The target was an SH3b domain-containing protein from Alphaproteobacteria.

Target sequence: MLKSLTTIFTLLLFSSSGLLAQEIGASGNPIPRFVSLKAEKAYMRTGPGRQFPIEWTYKRSGLPLEVVGENGPWRNVRDHEGSTGWMHLRLLSSARTAMIRGGAARLYADPNPTERVTILADEGVIGDILECEANWCELEIAGEHGWIQRGRLWGVYPGEVID

Starting binder sequence: MNLDKFDLDKIEEAVSKALNKLDIEDPKGELTVVIKLDGKVLAVKIDYKKDKDGFTYEFKIIDVKEIKNK

In silico complex, binder last:
Amino acid sequence: MLKSLTTIFTLLLFSSSGLLAQEIGASGNPIPRFVSLKAEKAYMRTGPGRQFPIEWTYKRSGLPLEVVGENGPWRNVRDHEGSTGWMHLRLLSSARTAMIRGGAARLYADPNPTERVTILADEGVIGDILECEANWCELEIAGEHGWIQRGRLWGVYPGEVID
Amino acid sequence: MNLDKFDLDKIEEAVSKALNKLDIEDPKGELTVVIKLDGKVLAVKIDYKKDKDGFTYEFKIIDVKEIKNK
Repeated sequence: MLKSLTTIFTLLLFSSSGLLAQEIGASGNPIPRFVSLKAEKAYMRTGPGRQFPIEWTYKRSGLPLEVVGENGPWRNVRDHEGSTGWMHLRLLSSARTAMIRGGAARLYADPNPTERVTILADEGVIGDILECEANWCELEIAGEHGWIQRGRLWGVYPGEVID
Repeated sequence: MNLDKFDLDKIEEAVSKALNKLDIEDPKGELTVVIKLDGKVLAVKIDYKKDKDGFTYEFKIIDVKEIKNK
């Protein structure tokens, strides 16, 4: 007699269709996750090894990158433009940064858009993330601080707490 | 950092445009404007006063970084 077996199978199918959920990689870290470019010059390669061709050369320390896979000391990363490739872990830092998107942005003294503007930043500017809570992140840019809504950022997940 | 090579007129124009778009109501204050100009990112600290004649401000370039293509 087939009792509730079909319900379990249906649940598994729906879970796989919405899977952007984190796993724990061989490094012990979540996948996906955001990291930042540590090196001032970094090769992104077509595969996980020095023998694979260089696809891009990155020359922007602090660039936020999303790790979407791991193979030994190599990280499969995605940038803010959707380009993907492999970087050696030595080129990366666990320090969290974010990039302004959606045009120029106002950053505020407190996480409230009626507060005083402390920073006015162009699209593509990168800041260090000091903390994130609710819909807001506090960034440090050039030694100044300001709060911005996370929907204006590449480098953070929805609802992600950073402290 | 080669600050003496910057075109101060371009920086002043970019700052002025940014301040005008901000619709500042406070009669005085300070903020930092971070702009992309001539392949660089400039952080400019602004001390301003707003009166009926417009903005009077002083600015100081506090950081310069190059942007290079990936």

All structures and outcomes described here were predicted by computation, not measured by experiment.

## Mutant 1

The first binder mutant combined p.Leu22Asp, p.Thr32His and p.Val33Leu. Leu22, in the binder's helix, had rested against target Arg106 and Val117. In its first strand, Thr32 had paired backbones with target Thr118 and Leu120, while Val33 grazed Leu120.

Predicted affinity went down. His32 kept the pairing and Leu33 met target Leu120, but the binder shifted and Asp22 found no steady partner. Replacing a hydrophobic contact with a charge was a plausible cost.

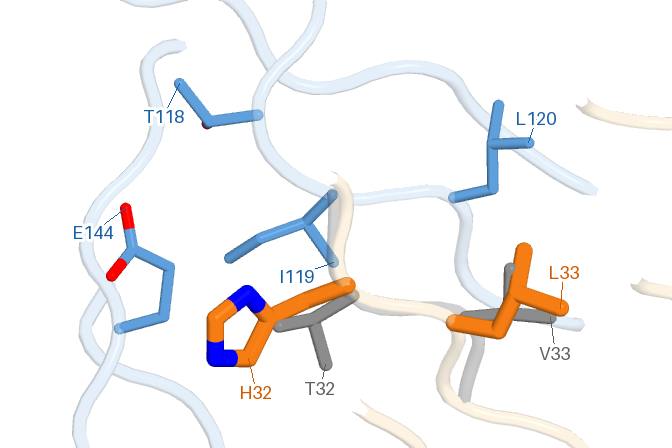
Binder mutations p.Thr32His and p.Val33Leu near target Thr118, Ile119, Leu120 and Glu144, with old side chains gray, new ones orange and target residues blue. Here and below, any dashes link polar atoms that lie close in one sampled model; the text counts only contacts that most of the models share.

## Mutant 2

Next came p.Lys21Gln, p.Val34Phe and p.Lys45Arg. Lys21 had made a backbone hydrogen bond to target Arg106, and Lys45 a salt bridge to target Glu144. Val34, in the first strand, had nestled against target Ala121, Val125 and Ile141.

Against the starting design, this mutant was predicted to lose on binding. Gln21 and Arg45 preserved their bonds, and Phe34 additionally reached target Ile119 and Ala142, but binder Ile35 left target Asp122. The ring may have been too bulky.

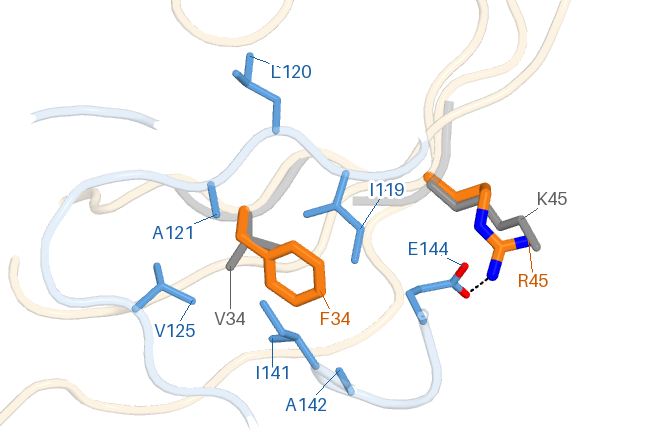
Mutations p.Val34Phe and p.Lys45Arg near target Ala121, Val125, Ile141 and Glu144.

## Mutant 3

The lone mutation p.Lys36Ile replaced a first-strand lysine that had touched target Asp122 and hydrogen-bonded to the backbone of target Glu123.

With it applied, binding was predicted to rise, and this became the working design. Ile36 kept a backbone bond to target Asp122 and settled against target Gly124 and Val125, while binder Ile67 reached target Arg60. The branched hydrocarbon probably suited the nonpolar patch.

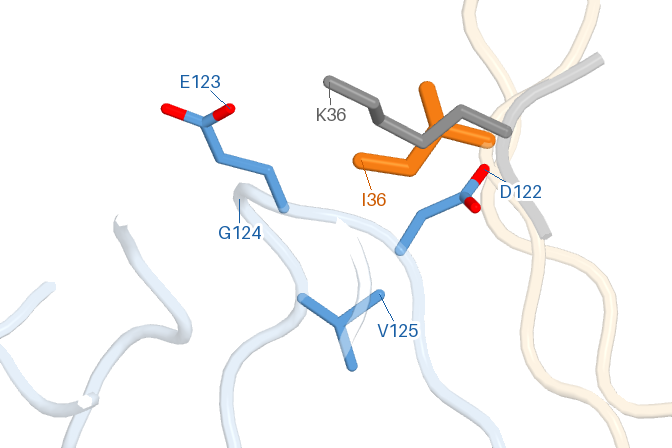
Mutation p.Lys36Ile beside target Asp122, Glu123, Gly124 and Val125.

## Mutant 4

This mutant carried p.Ile36Ser, p.Ile62Val and p.Lys70Ile. Ile36 had covered target Gly124 and Val125, and Ile62 had grazed target Ala142. The terminal Lys70 had formed salt bridges with target Asp79 and Glu81.

Computed affinity dropped sharply. Ser36 retained only its backbone bond, and neither Val62 nor Ile70 held a steady contact. Lost packing and lost charge pairing could both have contributed.

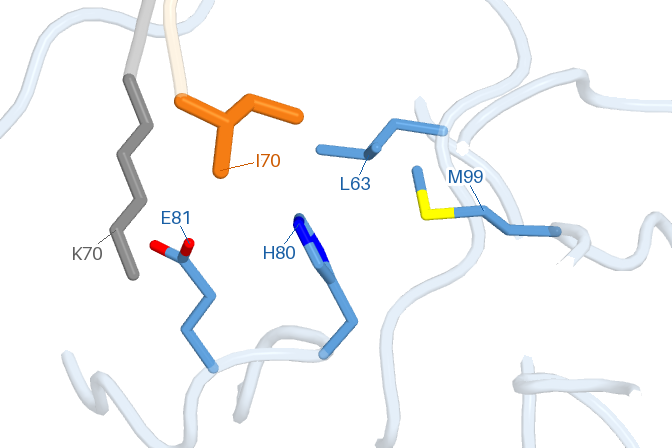
Mutation p.Lys70Ile near target Leu63, His80, Glu81 and Met99, with the old binder overlaid on the new pose.

## Mutant 5

Here p.Ile36Val and p.Lys70Leu altered the same packing and salt-bridging residues, while p.Asp63Gln changed a third-strand residue that had brushed target Ala142.

The mutant was expected to bind less well than the working design. Gln63 met target Ala142 and Leu70 met target Tyr58, but the terminal salt bridges vanished. Val36, one carbon smaller than isoleucine, seemed too short to reach target Gly124 and Val125.

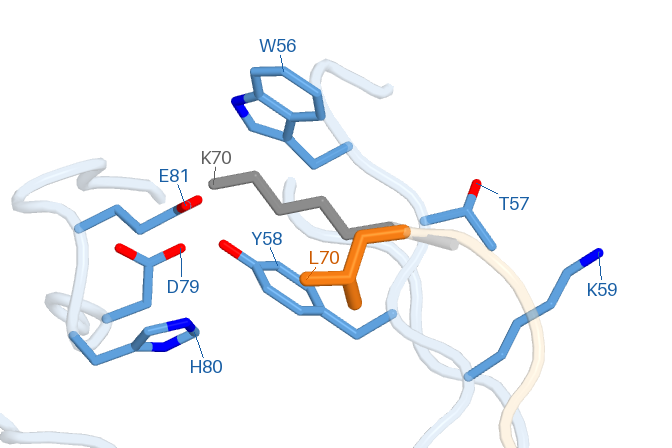
Mutation p.Lys70Leu near target Trp56, Tyr58, Asp79 and Glu81.

## Mutant 6

The mutations were p.Leu31Glu, p.Asn69Thr and p.Lys70Ser. Leu31 had lightly touched target Val117, Thr118 and Leu120. In the binder's tail, Asn69 had skimmed target Thr57 and Lys59, and Lys70 had supplied its salt bridges.

With these applied, binding was predicted to fall steeply. No reliable bound arrangement emerged, so contacts could not explain the result, although a charge beside nonpolar target residues may have been unfavorable.

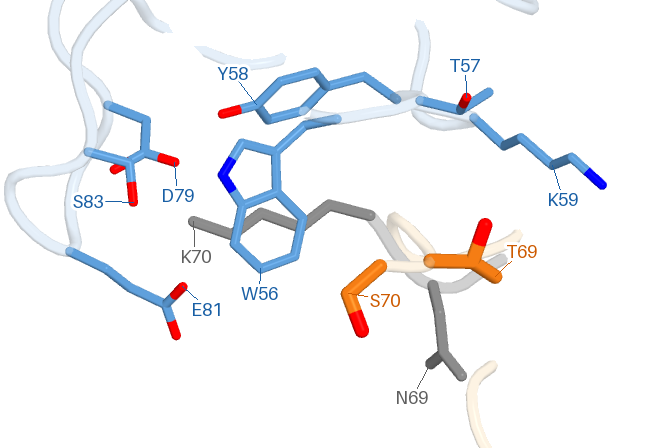
Mutations p.Lys70Ser and p.Asn69Thr with target Thr57, Lys59, Asp79 and Glu81.

## Mutant 7

This mutant joined p.Val33Leu, p.Val34Trp and p.Lys70Asn. Val33 had grazed target Leu120, Val34 had fitted against target Ala121, Val125 and Ile141, and Lys70 had paired with target Asp79 and Glu81.

Predicted affinity was far lower, and again the binder could not be placed with confidence. Tryptophan may have overfilled the valine's site, but its effect was not isolated.

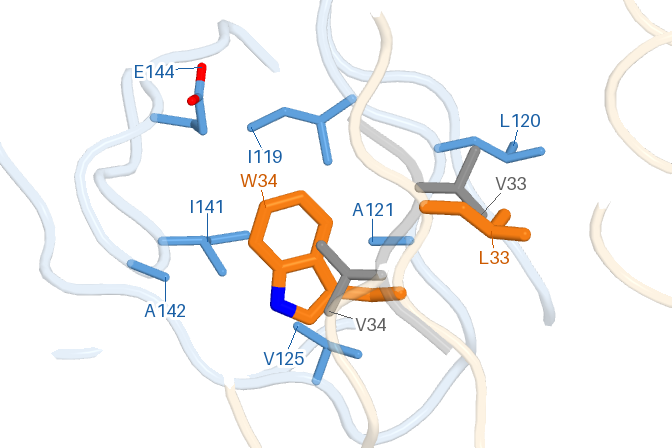
Mutations p.Val34Trp and p.Val33Leu with target Leu120, Ala121, Val125 and Ile141.

## Mutant 8

Two helix mutations, p.Ala18Asn and p.Lys21Leu, accompanied p.Lys65Gln. Ala18 had touched target Leu120, Lys21 had made its backbone bond to target Arg106, and Lys65 had lacked a steady partner.

The mutant won on predicted binding and became the working design. Asn18 hydrogen-bonded to target Asp122, while Leu21 had no lasting contact. The binder shifted, bringing its Leu22 onto target Ala104 and Ala105 and its Asp23 into a backbone bond with target Arg106. An amide is a good donor to a carboxylate, which may have stabilized this seating.

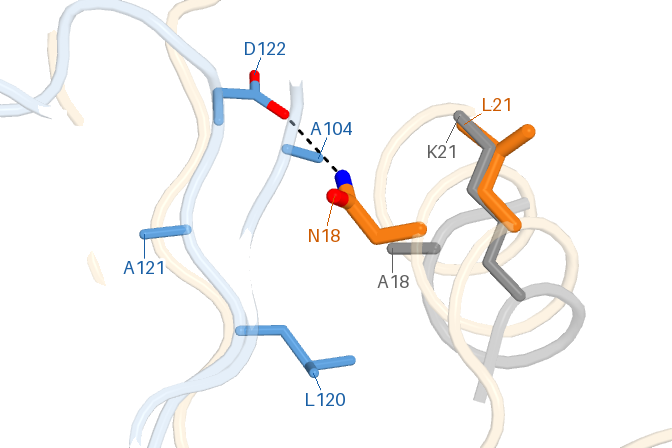
Mutations p.Ala18Asn and p.Lys21Leu near target Ala104, Leu120 and Asp122.

## Mutant 9

The next set was p.Ser16Asp, p.Leu21Met and p.Ile36Leu. Neither helix residue had held a steady contact, whereas Ile36 had lain against target Gly124 and Val125.

With these changes, modelled binding weakened greatly. Leu36 kept the same partners, Met21 gained a backbone bond to target Arg106, and binder Ile24 lost target Leu120. These modest differences did not explain so large a drop.

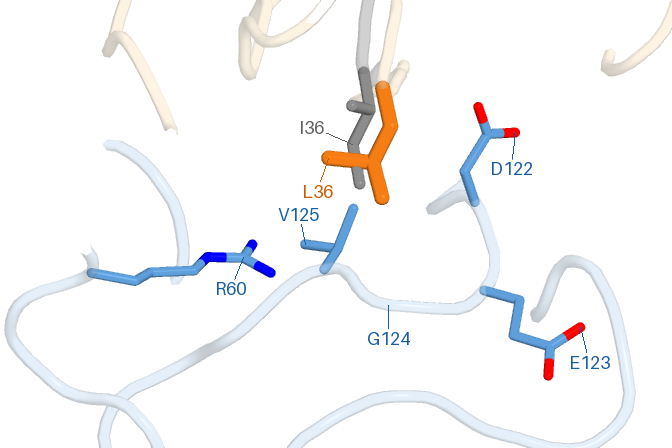
Mutation p.Ile36Leu near target Asp122, Gly124 and Val125.

## Mutant 10

This mutant combined p.Ile62Leu, p.Ile67Leu and p.Lys70Arg. Ile62 had made no steady contact, Ile67 had touched target Ala142, and Lys70 by now only brushed target Arg60 and Ser61.

Predicted affinity went up, and all three mutations were kept. Leu62 and Leu67 behaved like their predecessors, but Arg70 made a backbone bond to target Arg60 and a salt bridge to target Asp128. Its long, charged side chain plausibly anchored the tail, though it was not tested alone.

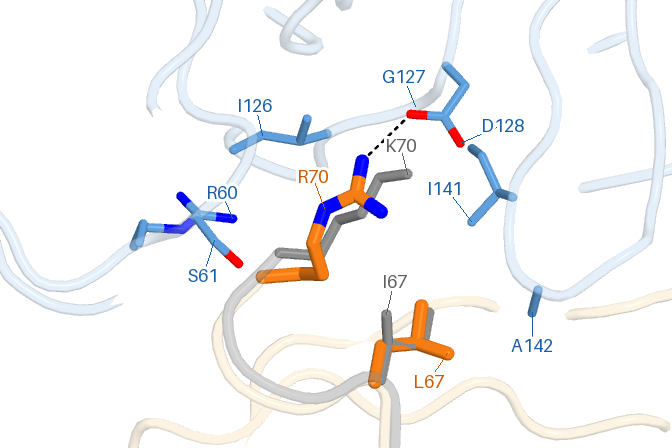
Mutations p.Lys70Arg and p.Ile67Leu near target Arg60, Asp128 and Ala142.

## Mutant 11

Here p.Leu3Phe accompanied two reversions, p.Ile36Lys and p.Gln65Lys. Leu3 had lacked a steady partner, Ile36 had covered target Gly124 and Val125, and Gln65 had grazed target Ala142.

The mutant was predicted to tie with the working design, which was retained. Lys36 regained its bond to the backbone of target Glu123, and binder Arg70 paired backbones with target Ile126. Polar gains may have offset lost packing, suggesting that isoleucine's earlier advantage depended on context.

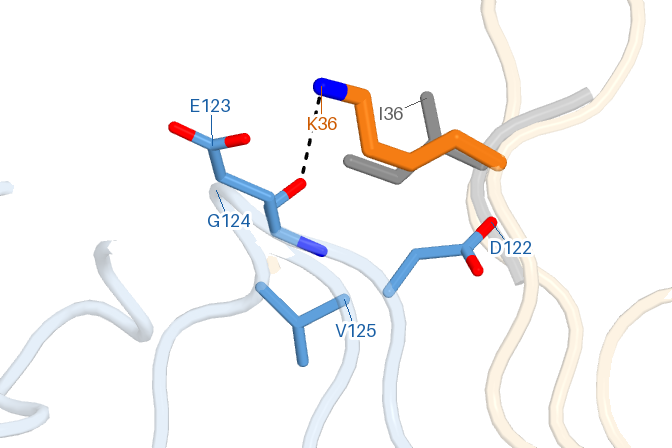
Mutation p.Ile36Lys beside target Asp122, Glu123, Gly124 and Val125.

## Mutant 12

Three loop residues changed through p.Ile24Glu, p.Leu67Phe and p.Asn69Asp. Ile24 had leaned on target Val117 and Leu120, and Leu67 on target Ala142. Asn69 had hydrogen-bonded to target Glu40 and Ser61.

With these applied, binding was expected to fall markedly. The binder shifted, Phe67 moved to target Arg60, Glu24 only skimmed target Arg116, and Asp69 disengaged. Carboxylates probably suited neither the nonpolar patch nor the neighborhood of target Glu40.

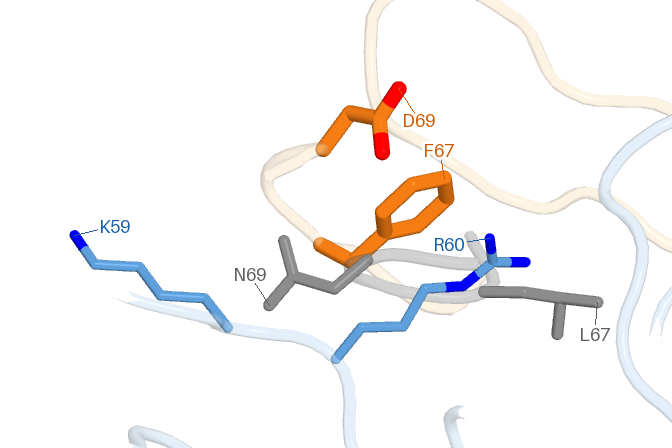
Mutations p.Leu67Phe and p.Asn69Asp near target Lys59 and Arg60, with the old binder overlaid on the new pose.

## Mutant 13

The mutations were p.Ile24Leu, p.Ile35Val and p.Tyr57Lys. Ile24 had spanned target Val117 and Leu120, Ile35 had touched target Asp122, and Tyr57 had held no steady contact.

Computed affinity declined. Val35 kept its partner, but binder Leu24 and Leu19 both lost target Leu120. Side-chain shape, beyond hydrophobicity alone, may have mattered here.

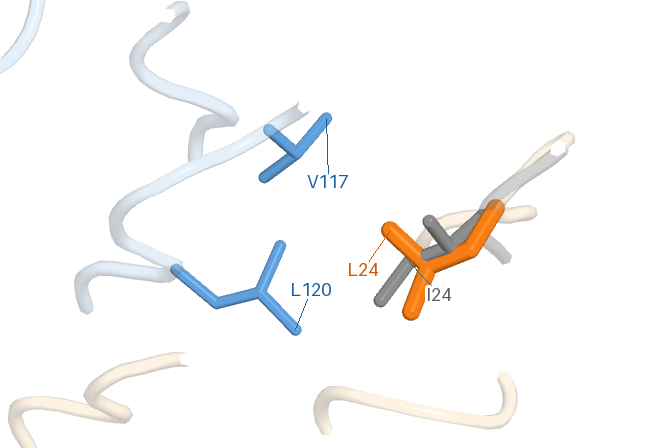
Mutation p.Ile24Leu beside target Val117 and Leu120.

## Mutant 14

This mutant carried p.Leu31Met, p.Val34Met and p.Arg70Trp. Leu31 had rested on target Leu120, Val34 had occupied its site by target Ala121, and Arg70 had paired with target Asp128.

Against the working design, it lost heavily on predicted binding. Both methionines touched additional target residues, while Trp70 merely brushed target Arg60. The broader contacts apparently could not compensate for the missing salt bridge or for possible crowding at binder position 34.

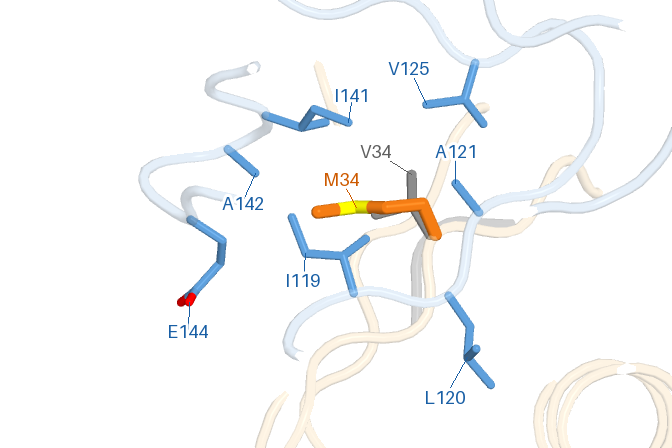
Mutation p.Val34Met among target Ile119, Ala121, Val125, Ile141 and Glu144.

## Mutant 15

Next were p.Asn18Ala, p.Leu31Met and p.Gln65Lys. Asn18 had bonded to target Asp122, Leu31 had contacted target Leu120, and Gln65 had grazed target Ala142.

With these applied, predicted binding fell steeply. Ala18 returned to target Leu120, Met31 made only glancing contacts, and the binder shifted, drawing its Leu22 off target Ala104 and Ala105. This supported, without proving, a role for Asn18 in seating the helix.

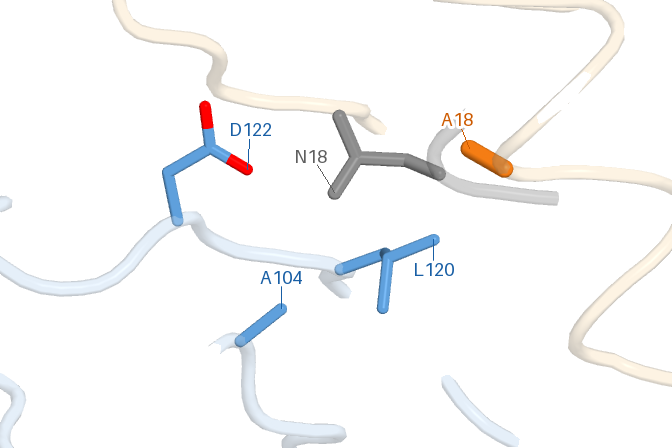
Mutation p.Asn18Ala near target Ala104, Leu120 and Asp122.

## Mutant 16

This set comprised p.Ile24Asn, p.Leu67Phe and p.Arg70Lys. Ile24 had covered target Val117 and Leu120, Leu67 had met target Ala142, and Arg70 had bridged to target Asp128.

Modelled affinity was lower. Asn24 disengaged, Phe67 moved to target Arg60, and Lys70 paired with target Asp79 and Glu81. The binder shifted and its helix lost packing, which the substitute salt bridges seemingly did not repay.

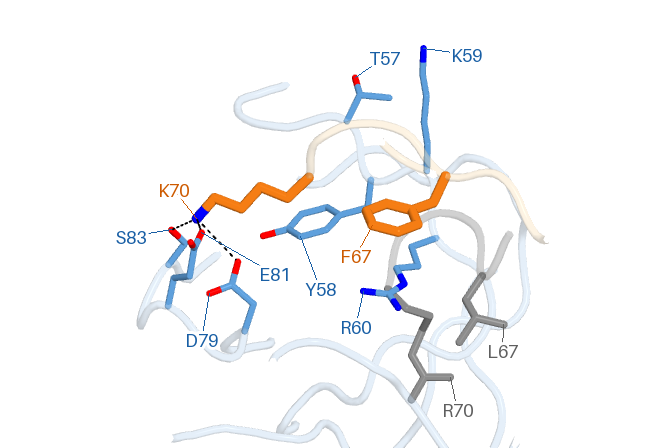
Mutations p.Arg70Lys and p.Leu67Phe near target Arg60, Asp79 and Glu81, with the old binder overlaid on the new pose.

## Mutant 17

The mutations were p.Leu21Lys, p.Val34Leu and p.Leu67Ile. Leu21 had skimmed target Ala104, Val34 had sat against target Ala121, Val125 and Ile141, and Leu67 had touched target Ala142.

The prediction placed this mutant behind the working design on binding. All three positions kept their partners, and Leu34 added target Ile119, so the contacts offered no clear explanation. Still, every larger replacement for Val34 had appeared in a losing mutant, hinting at limited room.

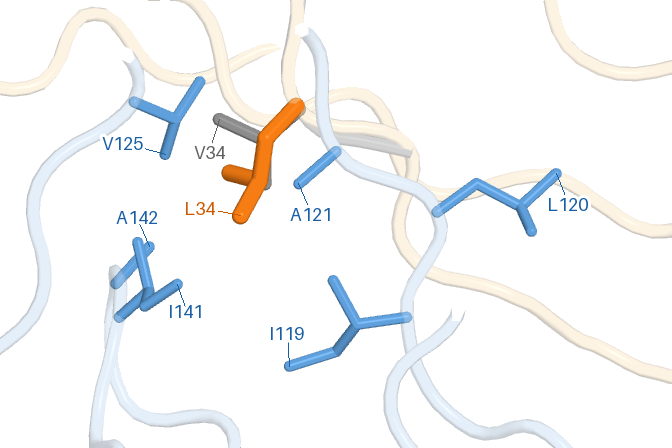
Mutation p.Val34Leu among target Ile119, Ala121, Val125 and Ile141.

## Mutant 18

This mutant joined p.Asp23Gln, p.Val41Thr and p.Val64Ile. Asp23, just beyond the helix, had made a backbone bond to target Arg106. In the binder's strands, Val41 had grazed target Arg60 and Val64 had lacked a steady partner.

With these applied, binding was predicted to go up, and the mutant became the working design. The new residues reproduced the old contacts, leaving the gain unexplained.

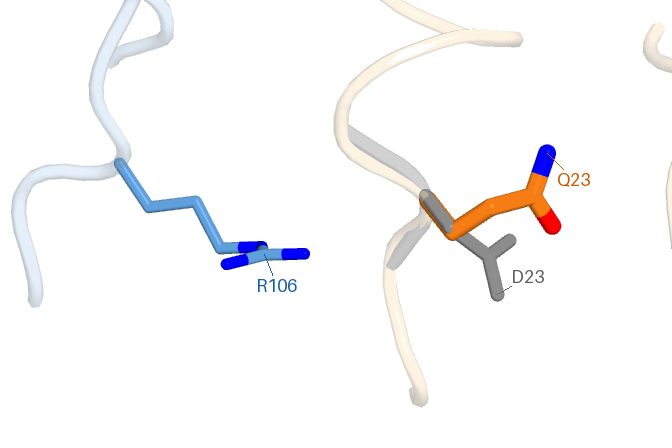
Mutation p.Asp23Gln beside target Arg106.

## Mutant 19

Here the mutations were p.Leu22Val, p.Ala43Leu and p.Arg70Gln. Leu22 had lain against target Ala104, Ala105, Arg106 and Leu120, Ala43 had brushed target Ala142, and Arg70 had held its salt bridge to target Asp128.

Predicted affinity went down. Val22 lost target Ala105, Leu43 made only light contacts, and Gln70 bonded to the backbone of target Ile126 but formed no salt bridge. Shorter reach in the helix and lost charge in the tail were both plausible causes.

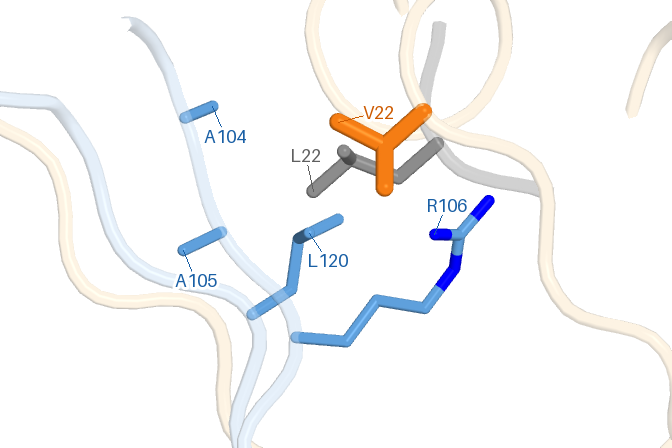
Mutation p.Leu22Val near target Ala104, Ala105, Arg106 and Leu120.

## What the predictions favored

Mutant 18 was the best design overall, with a confidently modelled interface and far better predicted binding than the start.

Final binder sequence: MNLDKFDLDKIEEAVSKNLNLLQIEDPKGELTVVIILDGKTLAVKIDYKKDKDGFTYEFKILDIQELKNR

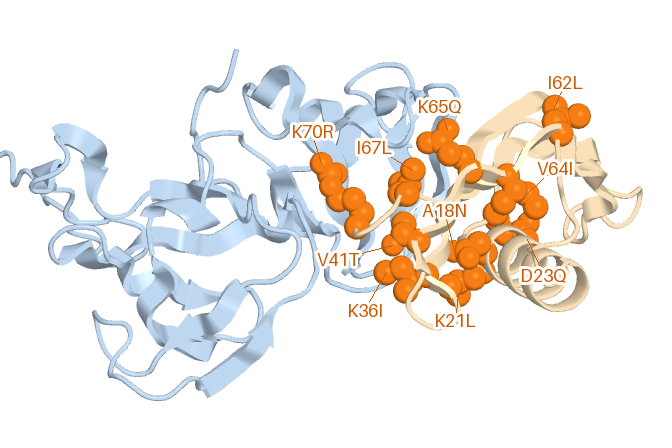
The final complex, with the target pale blue, the binder pale orange and side chains that differ from the start as orange spheres.

The predictions favored a binder strand whose Thr32 and Val34 paired backbones with target Thr118, Leu120 and Asp122. Compact valine suited position 34, and isoleucine at 36 covered target Gly124 and Val125, although lysine tied in one combination. Hydrophobic binder residues Leu19, Leu22, Ile24, Leu31 and Val33 surrounded target Leu120, and Leu67 rested on target Ala142.

Around that core, the favored design placed polar anchors: binder Asn18 to target Asp122, Asn69 to target Glu40, and positively charged Arg70 to target Asp128, with backbone bonds from positions 22 and 23 to target Arg106.

Because most mutations came in groups, individual preferences remained inferences. On that footing, the predictions argued against enlarging binder Val34, shortening Leu22 or Ile36, placing acids at positions 22, 24, 31 or 69, putting an aromatic ring at 67, and removing the positive charge at 70.